Biochemist: A methionine lies among lysines and arginines on one helix of this target, the U3 small nucleolar RNA-associated protein 6 N-terminal domain-containing protein from Spiruromorpha. The binder is a nanobody, and both chains are numbered sequentially.

Target: MSEFVEEDIEGLLPVFETLKDVQLLSPTEIDAFVKRCQFFEYLLQKPRKDPSSFKGYTDYLGSIMKLVRMRRKRLNYRLREDEIEGKIIIKVANLLRQFVNDFRGGQSFGLI

Starting nanobody: EVQLVESGGGLVQAGGSLRLSCVASGIILSNHAMAWYRQPPGNERDWVATIDGDDTDYADSVKGRFTVSRDNAKNTLYLQMNSLEPEDTATYYCWDIFNDIWGQGTLVTVSS

The predicted pose of the binder on its target:
Amino acid sequence: MSEFVEEDIEGLLPVFETLKDVQLLSPTEIDAFVKRCQFFEYLLQKPRKDPSSFKGYTDYLGSIMKLVRMRRKRLNYRLREDEIEGKIIIKVANLLRQFVNDFRGGQSFGLI
Amino acid sequence: EVQLVESGGGLVQAGGSLRLSCVASGIILSNHAMAWYRQPPGNERDWVATIDGDDTDYADSVKGRFTVSRDNAKNTLYLQMNSLEPEDTATYYCWDIFNDIWGQGTLVTVSS
Repeated sequence: MSEFVEEDIEGLLPVFETLKDVQLLSPTEIDAFVKRCQFFEYLLQKPRKDPSSFKGYTDYLGSIMKLVRMRRKRLNYRLREDEIEGKIIIKVANLLRQFVNDFRGGQSFGLI
Repeated sequence: EVQLVESGGGLVQAGGSLRLSCVASGIILSNHAMAWYRQPPGNERDWVATIDGDDTDYADSVKGRFTVSRDNAKNTLYLQMNSLEPEDTATYYCWDIFNDIWGQGTLVTVSS
């Protein structure tokens, strides 16, 4: 695994650790979540990346967040939302910003 | 090897009903968070429903019309679709969220 891929998922590292601490996901589920995020980060590093990869990643993160909310309701666990859902929302917002920059920033004159 | 196989798609008139099946092998389906997605012709996949344990959640567009259920003895996930509309026309997929395994899909066509 490259250091670049790990840096790309930096915003999610606290989410993985918090999910483990509070046991909203099992260790197996967390491992799968990490591996899937790493796969999406890899797809987004490709020189000819597909716009559909951004939708795939944001949809996946959305599905995880829906599942977390369902489990919170079942377990009556309402703490640490900004450590889990909040950080997932931030990651989704950053992915959408990256998408706009990658596919509208072809004008080369956006912010930098 | 984990496999998901959808069936039950077909042609149905608007207002009609259809039940889709997703037979799993290689996993015990009830131990896994599962989802239904659909891909309308020429469009991207959209989330339809999620089931985790006995809990379910639905996209707003299908609430009250679609029901996810499971038969643990047959290791099968179901999507009961009622009051079908032409906009429900799509290929429907079941998805094992954490294993990231998709079925091959089953086509539903709703005619007006």

What surrounds that methionine?

Structural biologist: The target's Met70 adjoins the hydrophobic Leu67 and Ile64 and the basic Arg71, Lys73 and Arg74. Every structure and binding outcome here comes from computation, with nothing measured.

Biochemist: Each candidate faces the best design so far, our reference. Mutations are in the nanobody, and the residues they touch are the target's. What about glutamate in place of Asp55, arginine in place of Thr56 and asparagine in place of Phe98?

Structural biologist: In CDR2, Asp55 forms a salt bridge with Arg74 and Thr56 grazes Met70. Phe98, in CDR3, lies against Leu25, Glu29, Phe33, Ile64 and Leu67. The predicted effect is strongly negative, with no reliable placement. Asparagine may be too polar for that patch, but the mutations are inseparable.

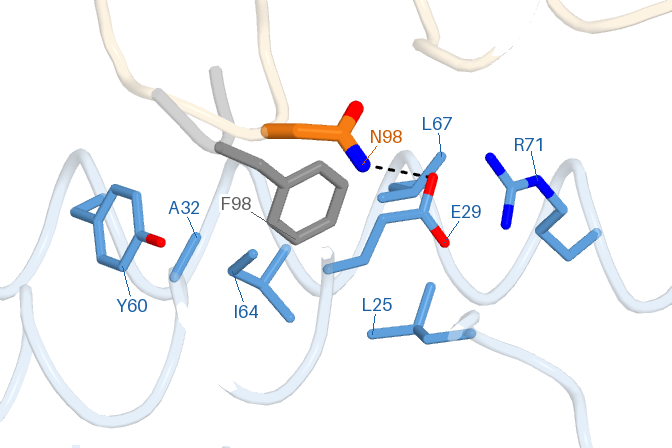
Asparagine (orange) replaces Phe98 (gray) beside target Leu25, Ile64 and Leu67 (blue). In every panel, a dashed line is a polar contact in that particular model; the text counts only contacts that most of the models share.

Biochemist: And glycine in place of Ala33, asparagine in place of Asp57 and phenylalanine in place of Ile97?

Structural biologist: Ala33, in CDR1, meets Leu67; Asp57, in CDR2, meets Met70; Ile97, in CDR3, brushes Tyr60 and Ile64. Together they have a large negative predicted effect. The complex is uncertain, and lost packing, lost charge or crowding could each contribute.

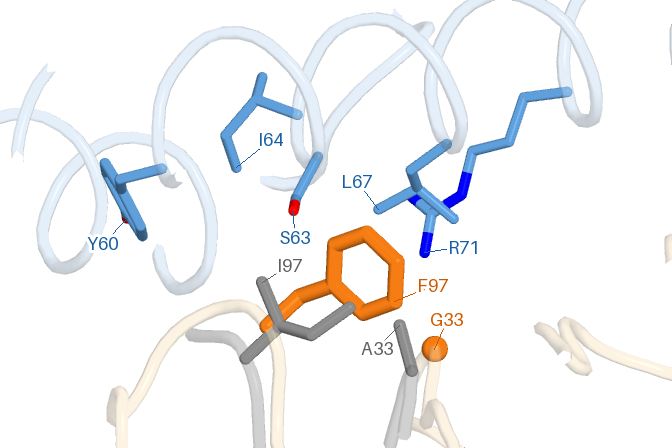
Phenylalanine replaces Ile97 and glycine replaces Ala33, near target Tyr60, Ile64 and Leu67.

Biochemist: Tryptophan in place of Phe98?

Structural biologist: Phe98 covers the patch around Ile64 and Leu67. The predicted effect is neutral. Tryptophan trades Phe33 for Ala32 and keeps the other contacts, so extra bulk apparently adds little.

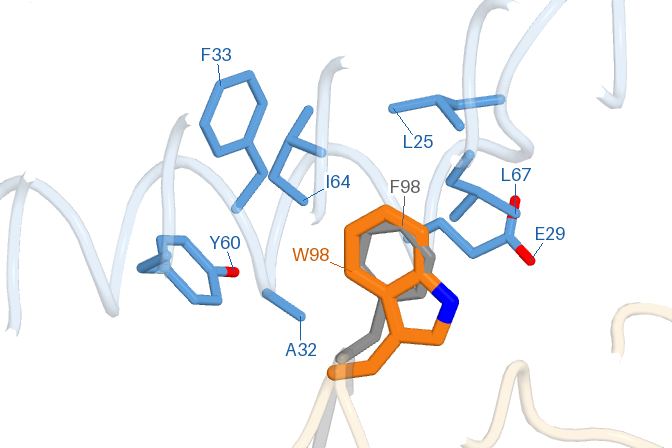
Tryptophan replaces Phe98 among target Leu25, Ala32, Phe33 and Leu67.

Biochemist: Glycine in place of Asp52?

Structural biologist: This CDR2 aspartate touches Leu67, forms salt bridges with Arg71 and Arg74, and has a backbone-mediated hydrogen bond with Arg74. The predicted effect is sharply negative. No dependable pose emerges, probably because both arginines lose a partner.

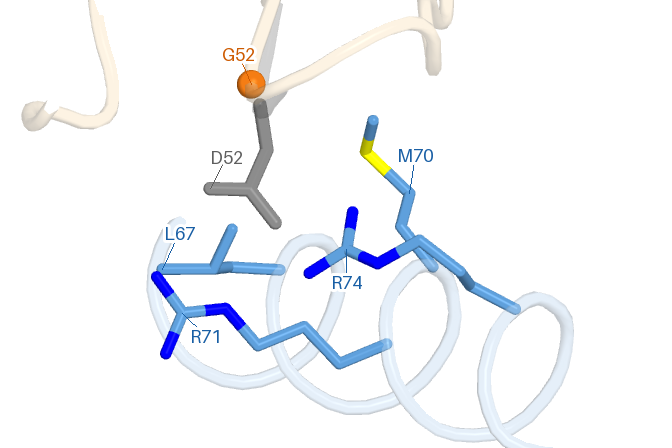
Glycine replaces Asp52, overlaid on the earlier pose beside target Arg71 and Arg74.

Biochemist: Arginine in place of His32, valine in place of Ala33 and glutamate in place of Asp57?

Structural biologist: His32, in CDR1, has no lasting contact; Ala33 touches Leu67 and Asp57 touches Met70. The predicted effect is positive, making this the reference. Arg32 stays free, Val33 meets Leu67, and Glu57 adds a salt bridge to Lys73. The nanobody's Arg45 gains a backbone hydrogen bond with Lys55, while its Asp52 packs less against Arg71. Longer reach and fuller packing may help, though no single mutation can be credited.

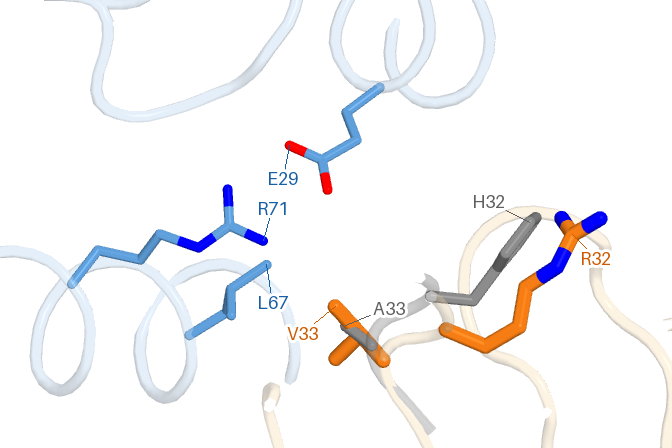
Valine replaces Ala33 and arginine replaces His32, with target Glu29, Leu67 and Arg71.

Biochemist: Proline in place of Asp52?

Structural biologist: Asp52 still pairs with Arg71 and Arg74. Here the predicted effect is heavily negative, leaving no trustworthy pose. Proline removes the charge and may also distort the loop.

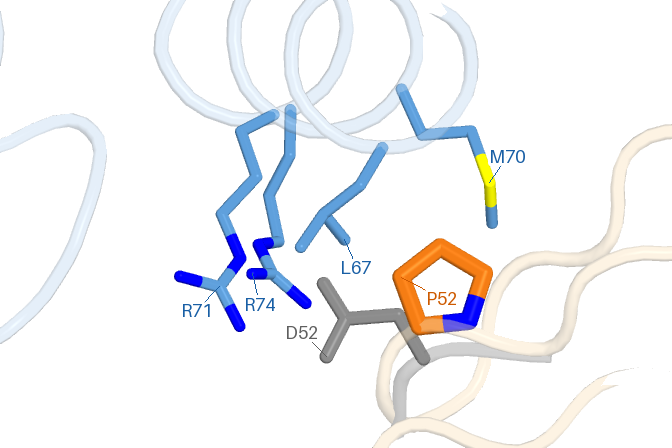
Proline replaces Asp52, overlaid on the earlier pose near target Arg71 and Arg74.

Biochemist: Glutamate in place of Asp52?

Structural biologist: That lengthens the acid serving those two arginines. The predicted effect is strongly negative. Both salt bridges form, but Glu52 comes close to the target's Glu29, a likely repulsion. Length seems to matter alongside charge.

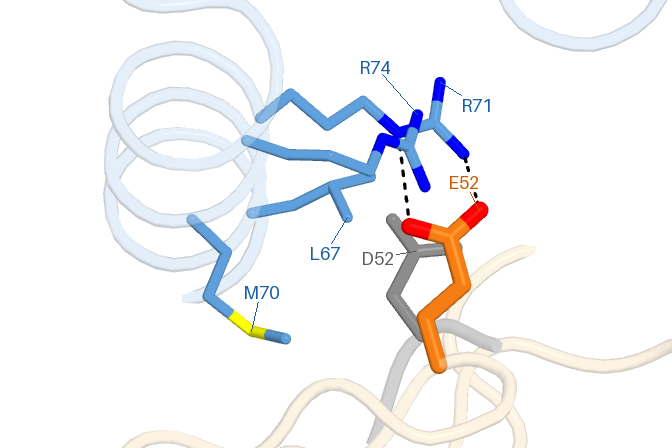
Glutamate replaces Asp52 beside target Met70, Arg71 and Arg74.

Biochemist: Valine in place of Asp52, glycine in place of Asp55 and leucine in place of Phe98?

Structural biologist: Both aspartates pair with Arg74, Asp52 also with Arg71, and Phe98 covers the hydrophobic patch. A large negative effect is predicted, without a credible complex. Losing both acids could suffice, so this says little about leucine.

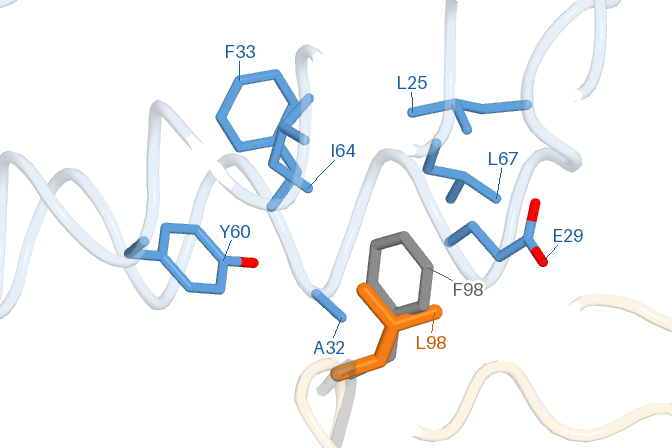
Leucine replaces Phe98, overlaid on the earlier pose near target Ile64 and Leu67.

Biochemist: Leucine in place of Trp95?

Structural biologist: Trp95, in CDR3, rests on Tyr60 and Ser63. The predicted effect is positive, and the candidate becomes the reference. Leu95 makes no lasting contact, but Tyr60 now hydrogen-bonds to the backbone of the nanobody's Phe98 and packs against its Asp100. The Glu57 bridge to Lys73 and the Phe98 contact with Ala32 disappear. Removing bulk may let CDR3 settle closer.

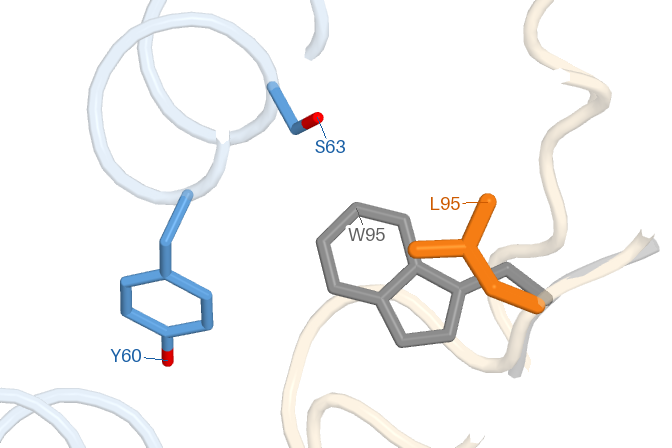
Leucine replaces Trp95 opposite target Tyr60 and Ser63.

Biochemist: Glycine in place of Asp55, leucine in place of Glu57 and tyrosine in place of Phe98?

Structural biologist: Asp55 pairs with Arg74, Glu57 lies on Met70, and Phe98 contacts the hydrophobic patch and Tyr60. The predicted effect is severely negative, and placement is uncertain. Two acids vanish opposite a basic surface, a plausible cause, though the new hydroxyl could contribute.

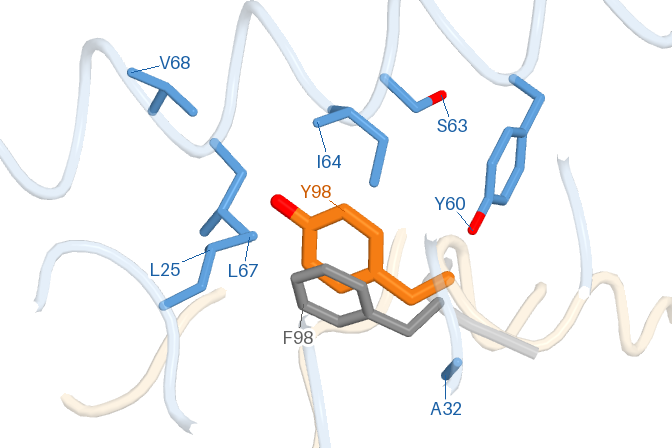
Tyrosine replaces Phe98, overlaid on the earlier pose near target Tyr60, Ile64 and Leu67.

Biochemist: Methionine in place of Thr50, asparagine in place of Phe98 and glutamate in place of Asn99?

Structural biologist: Thr50, in CDR2, touches Met70; Phe98 fills its patch; Asn99 skims Ala32 and Arg36. For this trio the predicted effect is strongly negative. Met50 spreads onto Lys66 and Leu67 and Glu99 grazes Arg36, but Asn98 meets only Ala32. I suspect the uncovered hydrophobic patch, though nothing isolates it.

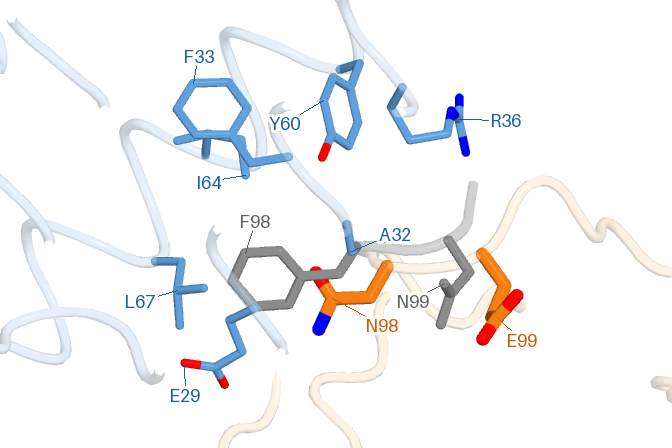
Asparagine replaces Phe98 and glutamate replaces Asn99, near target Ala32, Arg36 and Ile64.

Biochemist: Isoleucine in place of Thr50?

Structural biologist: Thr50 leans on Met70. The prediction is essentially unchanged, so the reference stays. Ile50 also reaches Lys66, and the nanobody's Glu57 regains Lys73. The contacts don't explain why that brings no gain.

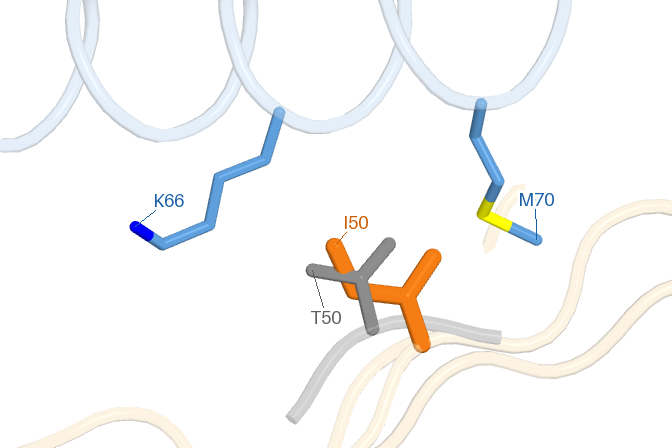
Isoleucine replaces Thr50 beside target Lys66 and Met70.

Biochemist: Threonine in place of Asp55?

Structural biologist: Asp55 supplies a salt bridge to Arg74. The predicted effect is large and negative. The nanobody adopts a different pose, with Thr55 against Leu79, suggesting that the charge helps set its orientation.

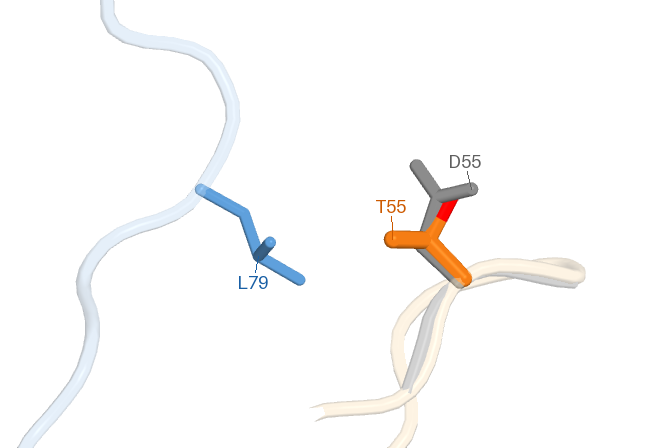
Threonine replaces Asp55 near target Leu79, with the earlier binder overlaid on the new pose.

Biochemist: Leucine in place of Phe98, by itself?

Structural biologist: Phe98 touches Leu25, Glu29, Ile64 and Leu67, its backbone bonded to Tyr60. A positive effect is predicted, giving a new reference. Leu98 keeps all but Leu25. The nanobody's Asp52 shifts from Leu67 to Met70 and its Glu57 recovers Lys73, while its framework Tyr37 loses a hydrogen bond to Ser63 and Glu44 stops packing against Lys55. A compact hydrophobe may seat the loops better.

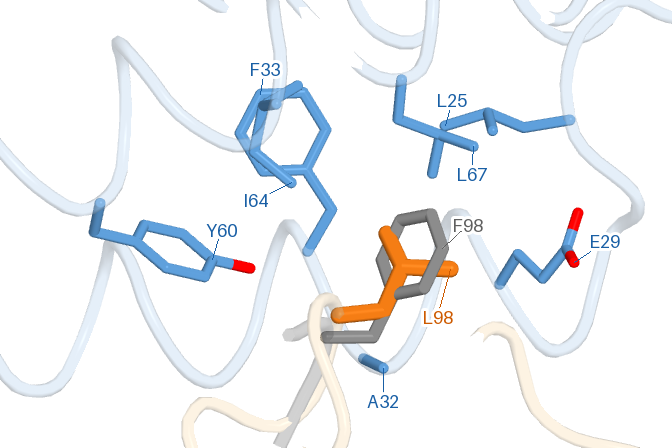
Leucine replaces Phe98 among target Glu29, Tyr60, Ile64 and Leu67.

Biochemist: Tryptophan in place of Thr56?

Structural biologist: Thr56 only brushes Met70. The predicted effect is negligible, and the reference holds. Tryptophan makes equally little contact, so it probably points away from the interface.

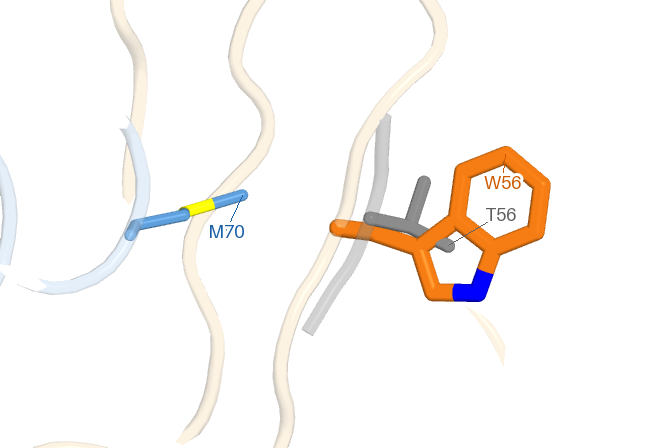
Tryptophan replaces Thr56 near target Met70.

Biochemist: Serine in place of Thr50, aspartate in place of Glu57 and glycine in place of Leu98?

Structural biologist: Thr50 and Glu57 touch Met70, Glu57 pairs with Lys73, and Leu98 covers Ile64 and Leu67. The predicted effect is steeply negative, with no convincing pose. All three side chains shrink, presumably sacrificing packing and reach.

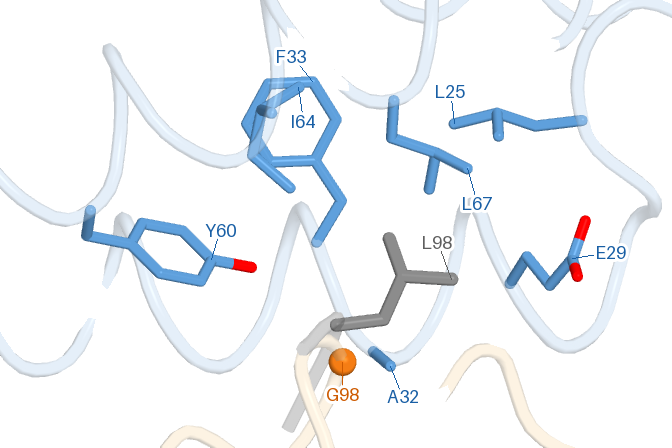
Glycine replaces Leu98, overlaid on the earlier pose near target Ile64 and Leu67.

Biochemist: Asparagine in place of Asp100?

Structural biologist: Asp100, in CDR3, pairs with Arg36 and lies against Tyr60. The predicted effect is negative. Asn100 keeps only Tyr60. The nanobody's Tyr37 regains Ser63, but its Asp52 and Asp55 lose packing against Met70 and Arg74, respectively. Since the shape barely changes, the missing charge is the likely cause.

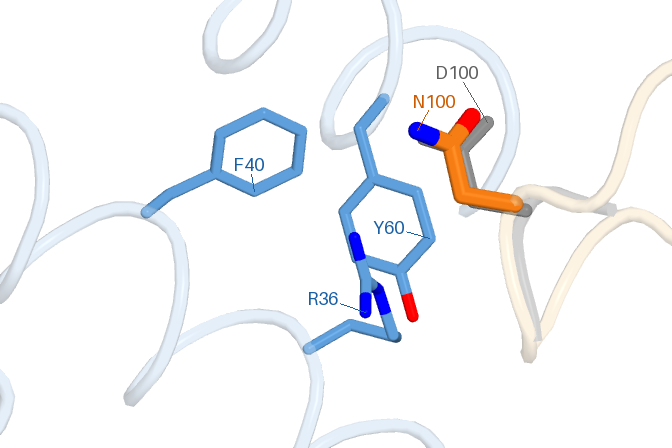
Asparagine replaces Asp100 beside target Arg36, Phe40 and Tyr60.

Biochemist: Which design comes out best overall?

Structural biologist: The one carrying Arg32, Val33, Glu57, Leu95 and Leu98. Its modelled interface is confident, and its predicted binding is far better than the starting nanobody's.

Its sequence: EVQLVESGGGLVQAGGSLRLSCVASGIILSNRVMAWYRQPPGNERDWVATIDGDDTEYADSVKGRFTVSRDNAKNTLYLQMNSLEPEDTATYYCLDILNDIWGQGTLVTVSS

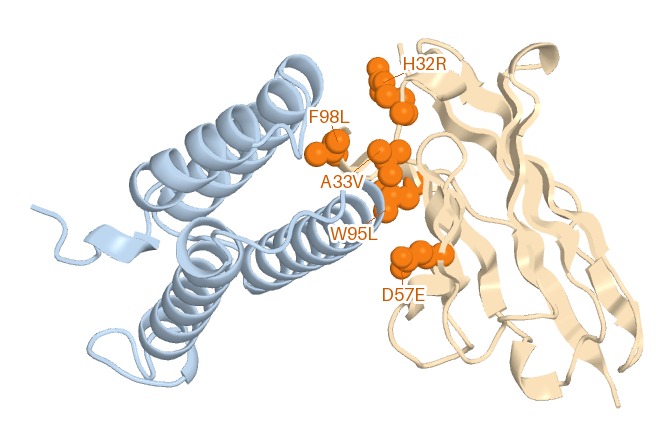
The final complex, with target pale blue, binder pale orange and side chains that differ from the start as orange spheres.

Biochemist: What does this target want from a binder?

Structural biologist: The predictions favor acids flanking a hydrophobic center. On the nanobody, that means aspartate at 52 for the target's Arg71 and Arg74, at 55 for Arg74, and at 100 for Arg36. They prefer leucine to phenylalanine at 98, over the target's Ile64 and Leu67, and leucine to tryptophan at 95, where room seems more useful than contact. Val33 against target Leu67 and Glu57 against target Met70 and Lys73 fit too, though their support comes from a combined change. The framework contributes Glu44 and Trp47, opposite the target's Lys55 and Lys66.

The predictions argue against neutralizing those aspartates or lengthening Asp52 and, less certainly, against a tiny or polar residue at 98. Extra bulk at 50, 56 or 98 brings no predicted gain.